User: The target is a putative dipeptidase from Lactobacillales: MNREEWINRLKEVQPMLFDGLRRMVAIPSIRGKEEPDAPFGRGPKQALEEVLKIATELGFHTKNIDDKIGYAEYGENRADGAYYGVFGHVDVMPLGEGWNSPPLSLTLREGKLFGRGTLDNKGPILSNLYALYVLKENGVTFDRPVRIVFGTNEETGFGCVKHYLTKEIPPTFGWTPDCKWPVVYGERGRLKVRVSVPESMVADLYDFANCKLLHTNHRGEELGIAYHDEDFGMMQLRGETFGIEENQHYVEWTMCYPASCTKSDLLNQITAQLPEKATLEVISHWAPVLYDKSSKYVQALQQVYTDVTKSDSIPVTTTGGTYAKIIPNIIAYGPSFPGQRDIAHLPNEWIGVKDLETDTIIYGLALLALSNMKEGMK

The starting design is a 66-residue minibinder: MIEELIEKVKSEKVRVEIDKEGNLKVFVSPEVILYENLDLFLDQLDLLKAYYKETGHKPRIIGEEN

This is the structural model for those sequences.
Amino acid sequence: MNREEWINRLKEVQPMLFDGLRRMVAIPSIRGKEEPDAPFGRGPKQALEEVLKIATELGFHTKNIDDKIGYAEYGENRADGAYYGVFGHVDVMPLGEGWNSPPLSLTLREGKLFGRGTLDNKGPILSNLYALYVLKENGVTFDRPVRIVFGTNEETGFGCVKHYLTKEIPPTFGWTPDCKWPVVYGERGRLKVRVSVPESMVADLYDFANCKLLHTNHRGEELGIAYHDEDFGMMQLRGETFGIEENQHYVEWTMCYPASCTKSDLLNQITAQLPEKATLEVISHWAPVLYDKSSKYVQALQQVYTDVTKSDSIPVTTTGGTYAKIIPNIIAYGPSFPGQRDIAHLPNEWIGVKDLETDTIIYGLALLALSNMKEGMK
Amino acid sequence: MIEELIEKVKSEKVRVEIDKEGNLKVFVSPEVILYENLDLFLDQLDLLKAYYKETGHKPRIIGEEN
């Protein structure tokens, strides 16, 4: 079967994909009260059950791991347990106000599919499931199983993928369709810190914040943290917030940092610059993730993207964070095209009909590329 | 009063919200640099202090992200 024939088969699956998406959008999979059999609430559990039901209807083997995470699987098990994995999620952010169509009823207008989760992440993870279905129905074989993995608490933490790794080995390779095109081979480190002082030292805190953060180019030169590397480029400071809590005044900010430095490097430099009587607290931290952009997997996936889109783009990095922070050996891969406005988490969330079709084509052809990988090519 | 302080800090580039939990948020645009507008910062700080004292809820001045 040639490329054009595969593209046609991936287009033909779109009506089935739309019906699956309608079923999933109808479920308000918002983090709820923890219960013994619903660790992230009844909504996320119901969404996990429904997507596994869809996968069973499509003829996949399925597994539900403690109502936290599950997967659909195609292919024969290997003695070493190796597999390819696509990691997405079926939980969604709260609905909010201002919807122009029912948020839980998939609505087509102006070439867009409106509904909570259509972009983040029910649409994209389903496009991967249905792409794999097309390959399965046409007799494609792999040298290891392929899993489509459905998390239930991506929006509220990474607990489900951490739990997954207590039960399952990491994949050999794969992706998460929860970011952008082209291939994202690196994710910056993210370190959020808070510097707090007592009321008597507020003037010194303001001077610190003003001189080291606010009146700067936000590259960290004034803090001695202007790290740089060829993959990520320059340090970026953002999200400066001043507030009062527990009778202390504070400033918080996020460092989106390159792989050329560590959390310890950043904390040491900041500590040396603190105002008198200040305390430094780490609020959150995710280390950088960086893959070899010249690897056979990254190059194959990038080639699929450029062939389908007729672009001359190259693999990129992001300041965002995905399941790639937790699951080894995966990269971020779609679904958002360059220039697309980021409307995830907002009312009137949508995904373009043509964009979802193109996503499905890219994911299907990427899975096909994995099926053509020969033993010993590593 | 809190309402008077809110009106004092509000501008085309500074907006004030109170969320469902009662927490005060003062959003400043990237173009509003606190150090170039010391009086504006002090007005915002007065609002934060008054709100914290009156309500016990968490007040914040938030630099909007791009």

Where do they meet?

Expert: The target offers a helical surface, including Tyr206, Asp207 and Leu214, beside a strand running from Thr241 to Glu245. The binder's second helix and a nearby loop lie against this site, while its third strand pairs with the target's through backbone hydrogen bonds. All structures and binding outcomes here are computed, and none has been measured. Each design is compared with the template, meaning the best design so far.

User: Weaker or stronger: the binder with F41A?

Expert: Weaker, by prediction, so the starting design remains the template. Phe41, on the binder's second helix, rests against the target's Tyr206 and Phe242. With alanine, no reliable bound arrangement emerges, probably because a methyl group cannot fill the space between those rings.

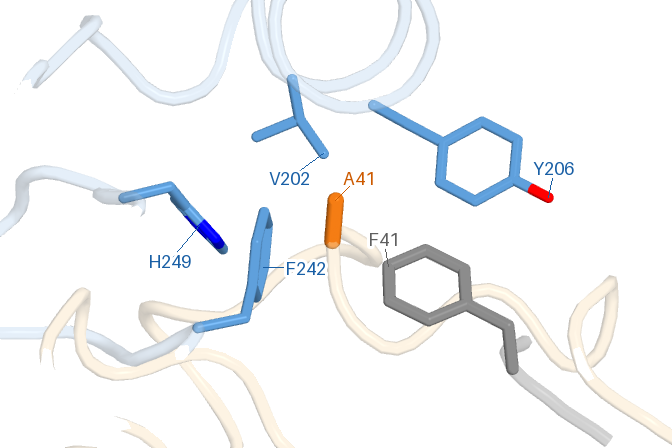
F41A overlaid on the template's pose near target Tyr206 and Phe242, with the old side chain gray, the new one orange and target residues blue. Only one of the repeated predictions is pictured each time, with dashes for its possible hydrogen bonds; some don't hold up in repeat predictions, and the text doesn't count them.

User: How would L38R with G63H change the interaction?

Expert: They are predicted to strengthen it, and both enter the template. On the second helix, Leu38 leans on the target's Tyr206, whereas Arg38 forms a salt bridge with Asp207. On the third strand, His63 keeps glycine's backbone hydrogen bond to the target's Glu240 and adds packing against Leu214 and Phe242. Either mutation could account for the gain.

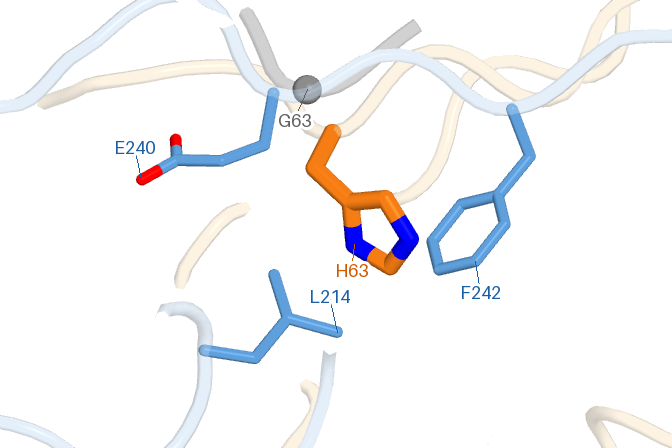
G63H beside target Leu214, Glu240 and Phe242.

User: Would R38L, F41Q and K58E together strengthen the grip?

Expert: No, the predicted grip is far weaker, and the template stands. No dependable pose is found, so only the old contacts offer clues. The mutations remove Arg38's partner charge for target Asp207, swap Phe41's ring for a polar group, and turn loop residue Lys58, which pairs with target Glu245, into an acid. All three could contribute.

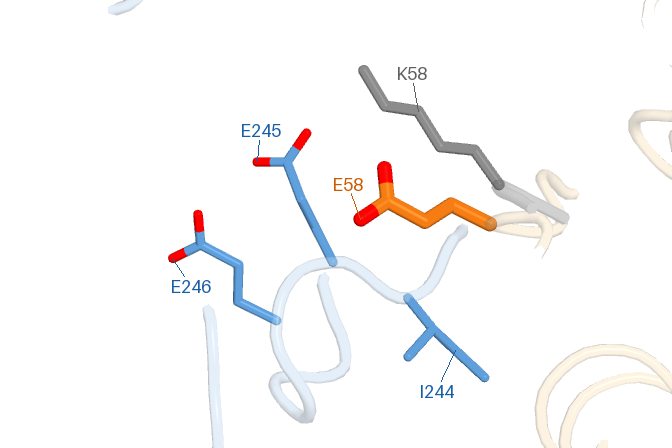
K58E near target Ile244, Glu245 and Glu246.

User: I'm planning to introduce R60Q. What happens to binding?

Expert: Predicted binding increases greatly, and this becomes the template. Arg60, on the third strand, forms salt bridges with the target's Glu245 and Glu252 but also sits near the positive Arg194. Gln60 keeps the packing on Thr241 and hydrogen-bonds to Tyr250. Relief from repulsion and the new bond apparently outweigh the lost salt bridges.

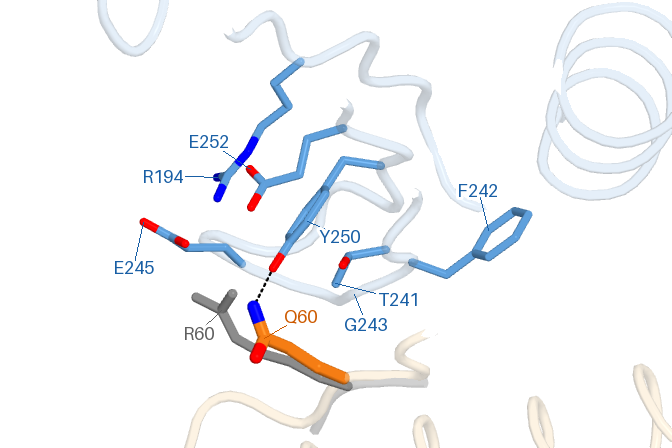
R60Q among target Arg194, Thr241, Glu245, Tyr250 and Glu252.

User: Label the I33Q, L42F, H63L design as gain, loss or neutral.

Expert: A predicted gain, and all three carry forward. In the loop, Gln33 gives up isoleucine's contact with the target's His215. On the second helix, Phe42 reaches target Ala203, where leucine has no steady partner. Leu63 keeps histidine's contacts with Leu214 and Glu240, though not Phe242. The binder's Tyr35, Leu45 and Lys49 also gain packing. A snugger hydrophobic fit may explain this, but no single mutation can be credited.

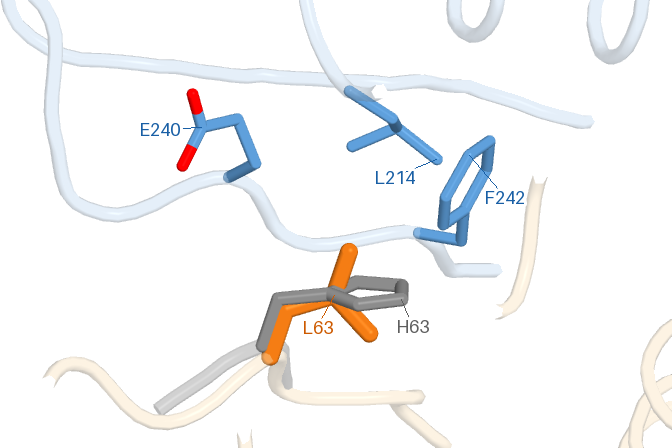
H63L beside target Leu214, Glu240 and Phe242.

User: Where does R38D with E65W stand relative to the template?

Expert: Far behind in predicted binding, so neither is kept. Asp38 still touches the target's Tyr206 and hydrogen-bonds to it, but replaces the salt bridge to Asp207 with a potentially repulsive charge. In the binder's tail, Trp65 packs on target His218 and Arg238 but loses glutamate's hydrogen bond to the Gly239 backbone. Binder Phe42 and Leu45 lose packing too. The charge reversal is a plausible cause, though untested alone.

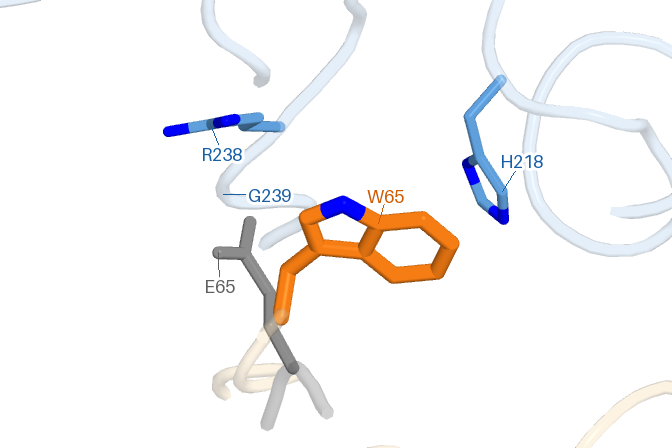
E65W near target His218, Arg238 and Gly239.

User: Weaker or stronger: the binder with K20R, N37L and L45I?

Expert: Much weaker in the prediction, leaving the template unchanged. Loop position 20 has no steady target contact with either residue, and position 37 only grazes the target either way. On the second helix, Ile45 keeps leucine's contact with target Val202 but trades His249 for Tyr206. Meanwhile, the binder's Tyr35 loses its hold on Asn210 and Leu214. The mutations may unsettle that loop, but which is responsible is unclear.

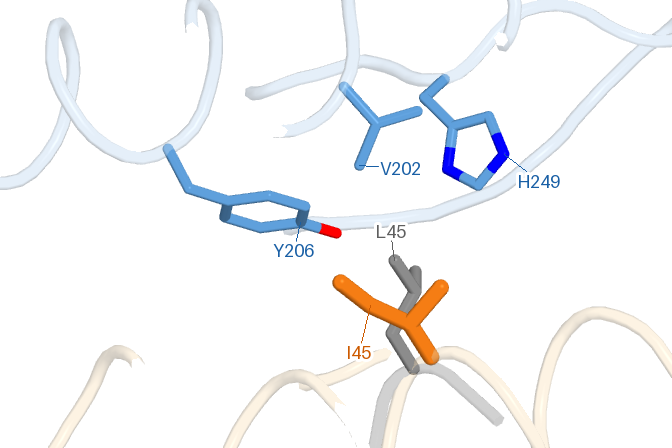
L45I among target Val202, Tyr206 and His249.

User: How would Y35I, F41R and E65D change the interaction?

Expert: They are expected to weaken it severely, and are not kept. In the template, loop residue Tyr35 covers the target's Asn210, Leu214 and His215, and Phe41 meets Tyr206 and Phe242. Neither replacement makes steady contact, although Asp65 retains the contacts with target Arg238 and Gly239. The binder shifts, and its Arg38 loses the salt bridge. Removing both aromatic anchors is the likely reason.

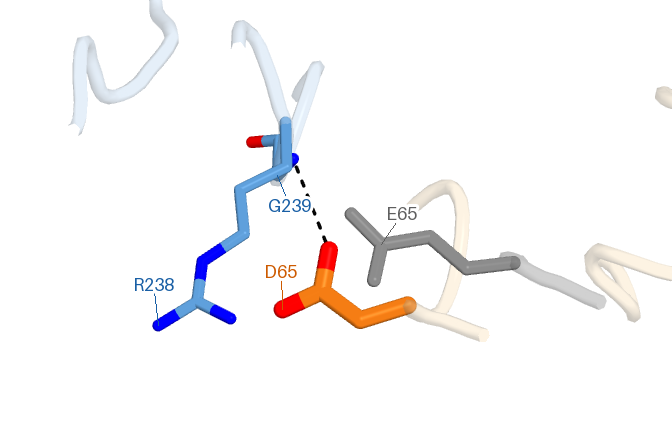
E65D near target Arg238 and Gly239.

User: Would L45Y strengthen the grip?

Expert: No, predicted binding stays roughly where it was, and the template keeps leucine. Tyr45 retains packing on the target's Val202 and His249, adds Ile244, and hydrogen-bonds to His249. Elsewhere, some contacts form and others break, including binder Tyr35's backbone bond to Asn210. There seems to be room for a ring, without net benefit.

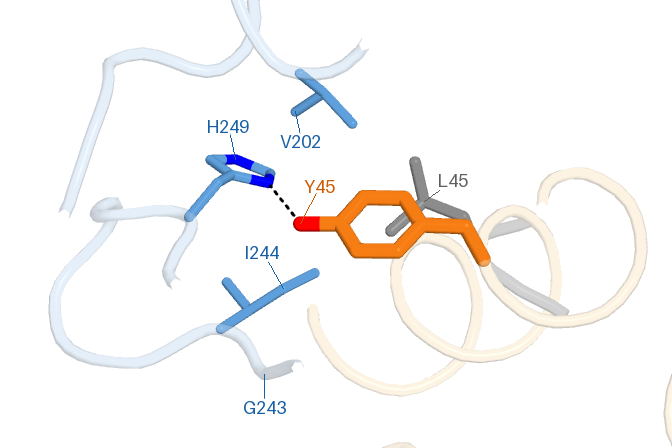
L45Y among target Val202, Ile244 and His249.

User: I'm planning to introduce Y35T, R38L and L48A. What happens?

Expert: Modelled binding decreases sharply, so the template holds. Thr35 still touches the target's Leu214 and His215 but loses Asn210. Leu38 stays on Tyr206 but cannot pair with Asp207. Position 48, on the second helix, makes only glancing contact before and after. Binder Leu34, Phe42 and Leu45 also lose contacts, suggesting that smaller side chains and the missing charge together loosen the interface.

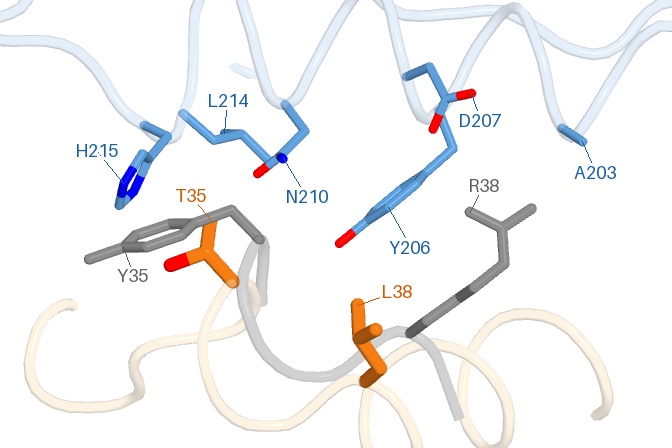
Y35T and R38L near target Tyr206, Asp207, Asn210, Leu214 and His215.

User: Label K20I as gain, loss or neutral.

Expert: Neutral, as computed, and the template keeps lysine. Neither side chain touches the target steadily from this loop, which probably explains the indifference.

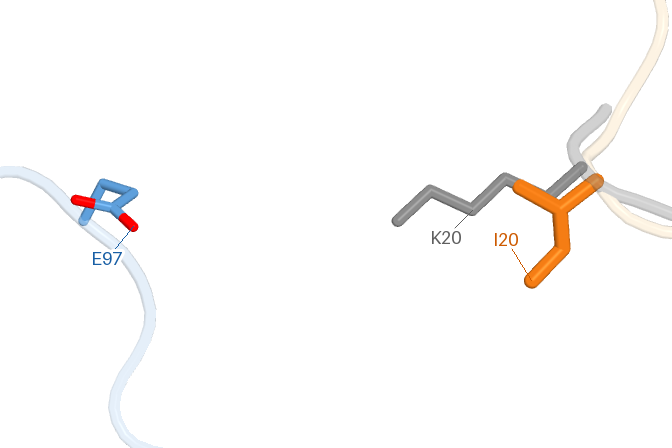
K20I shown with target Glu97.

User: Where does L63R stand relative to the template?

Expert: Behind it in predicted binding, so leucine stays. Arg63 preserves the backbone hydrogen bond to the target's Glu240 but loses the packing on Leu214 and Glu240, and forms no salt bridge in return. Like the histidine result, this suggests the position benefits from a side chain that settles against Leu214.

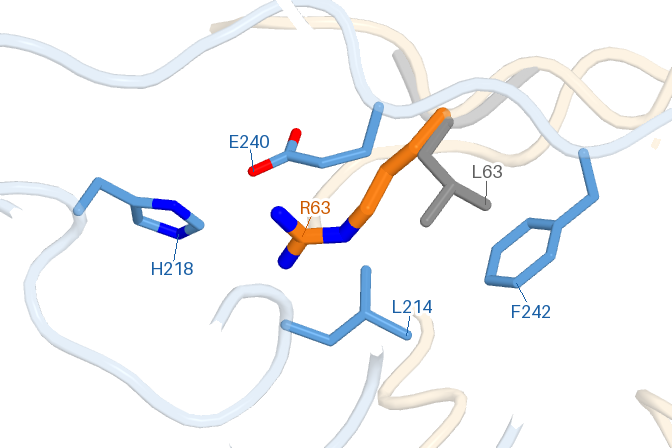
L63R near target Leu214, His218, Glu240 and Phe242.

User: Weaker or stronger: the binder with E65D alone?

Expert: Neither, by prediction, and the template is unchanged. The shorter Asp65 loses contact with the target's Arg238 and Gly239 while remaining near the like-charged Glu240. Binder Tyr35's backbone bond to Asn210 also disappears. These contacts seem dispensable, which points to Y35I and F41R as the trouble in the earlier triple mutant.

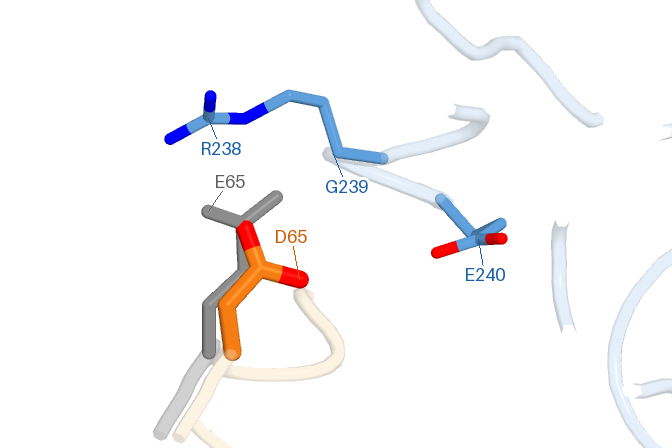
E65D near target Arg238, Gly239 and Glu240.

User: How would R38K, L48E and I61N change the interaction?

Expert: They are predicted to weaken it greatly, and none is kept. No trustworthy pose remains, so the new contacts are unknown. Lys38 preserves the charge that pairs with target Asp207, with less reach. Glu48 puts an acid where leucine brushes the target's Phe242 and Ile244, and Asn61 replaces a strand isoleucine that packs on Phe242. Polar groups beside this hydrophobic patch are a plausible cause.

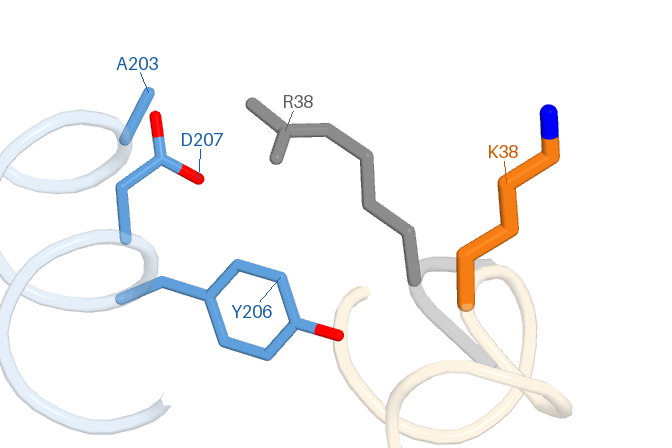
R38K overlaid on the template's pose near target Ala203, Tyr206 and Asp207.

User: Which design is best overall, and what does this target want?

Expert: The best carries I33Q, L38R, L42F, R60Q and G63L. It has a confidently modelled interface and is predicted to bind far better than the start: MIEELIEKVKSEKVRVEIDKEGNLKVFVSPEVQLYENRDLFFDQLDLLKAYYKETGHKPQIILEEN

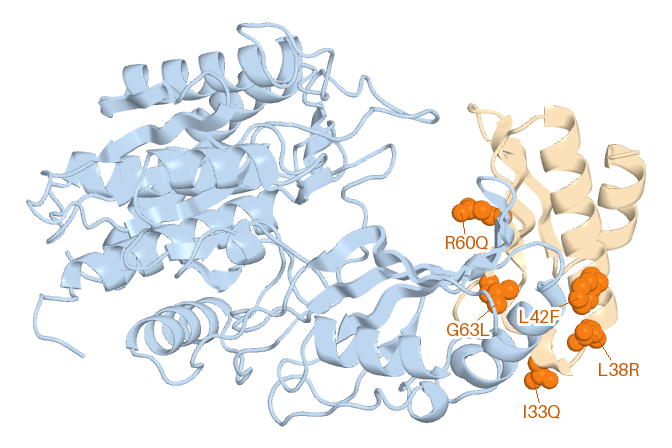
The final complex, with the target pale blue, the binder pale orange and side chains that differ from the start as orange spheres.

The predictions favor a hydrophobic center, with binder Phe41 against target Tyr206 and Phe242, Ile61 on Phe242, and Leu63 on Leu214. Binder residues 59, 61 and 63 pair with the target's backbone, while neutral, polar Gln60 suits the mixed charges nearby better than arginine. Leucine or tyrosine serves at position 45.

Around that center, they favor keeping aromatic Tyr35 over the target's Leu214 and His215, Arg38 opposite Asp207, and Lys58 opposite Glu245, though these positions change only in combinations. Binder Lys49 and Tyr52 add contacts but are untested, and positions 20 and 65 tolerate some change. The predictions argue against shrinking Phe41, placing arginine at 60 or 63 and, less certainly, adding polar groups to the hydrophobic center or acids opposite the target's acids.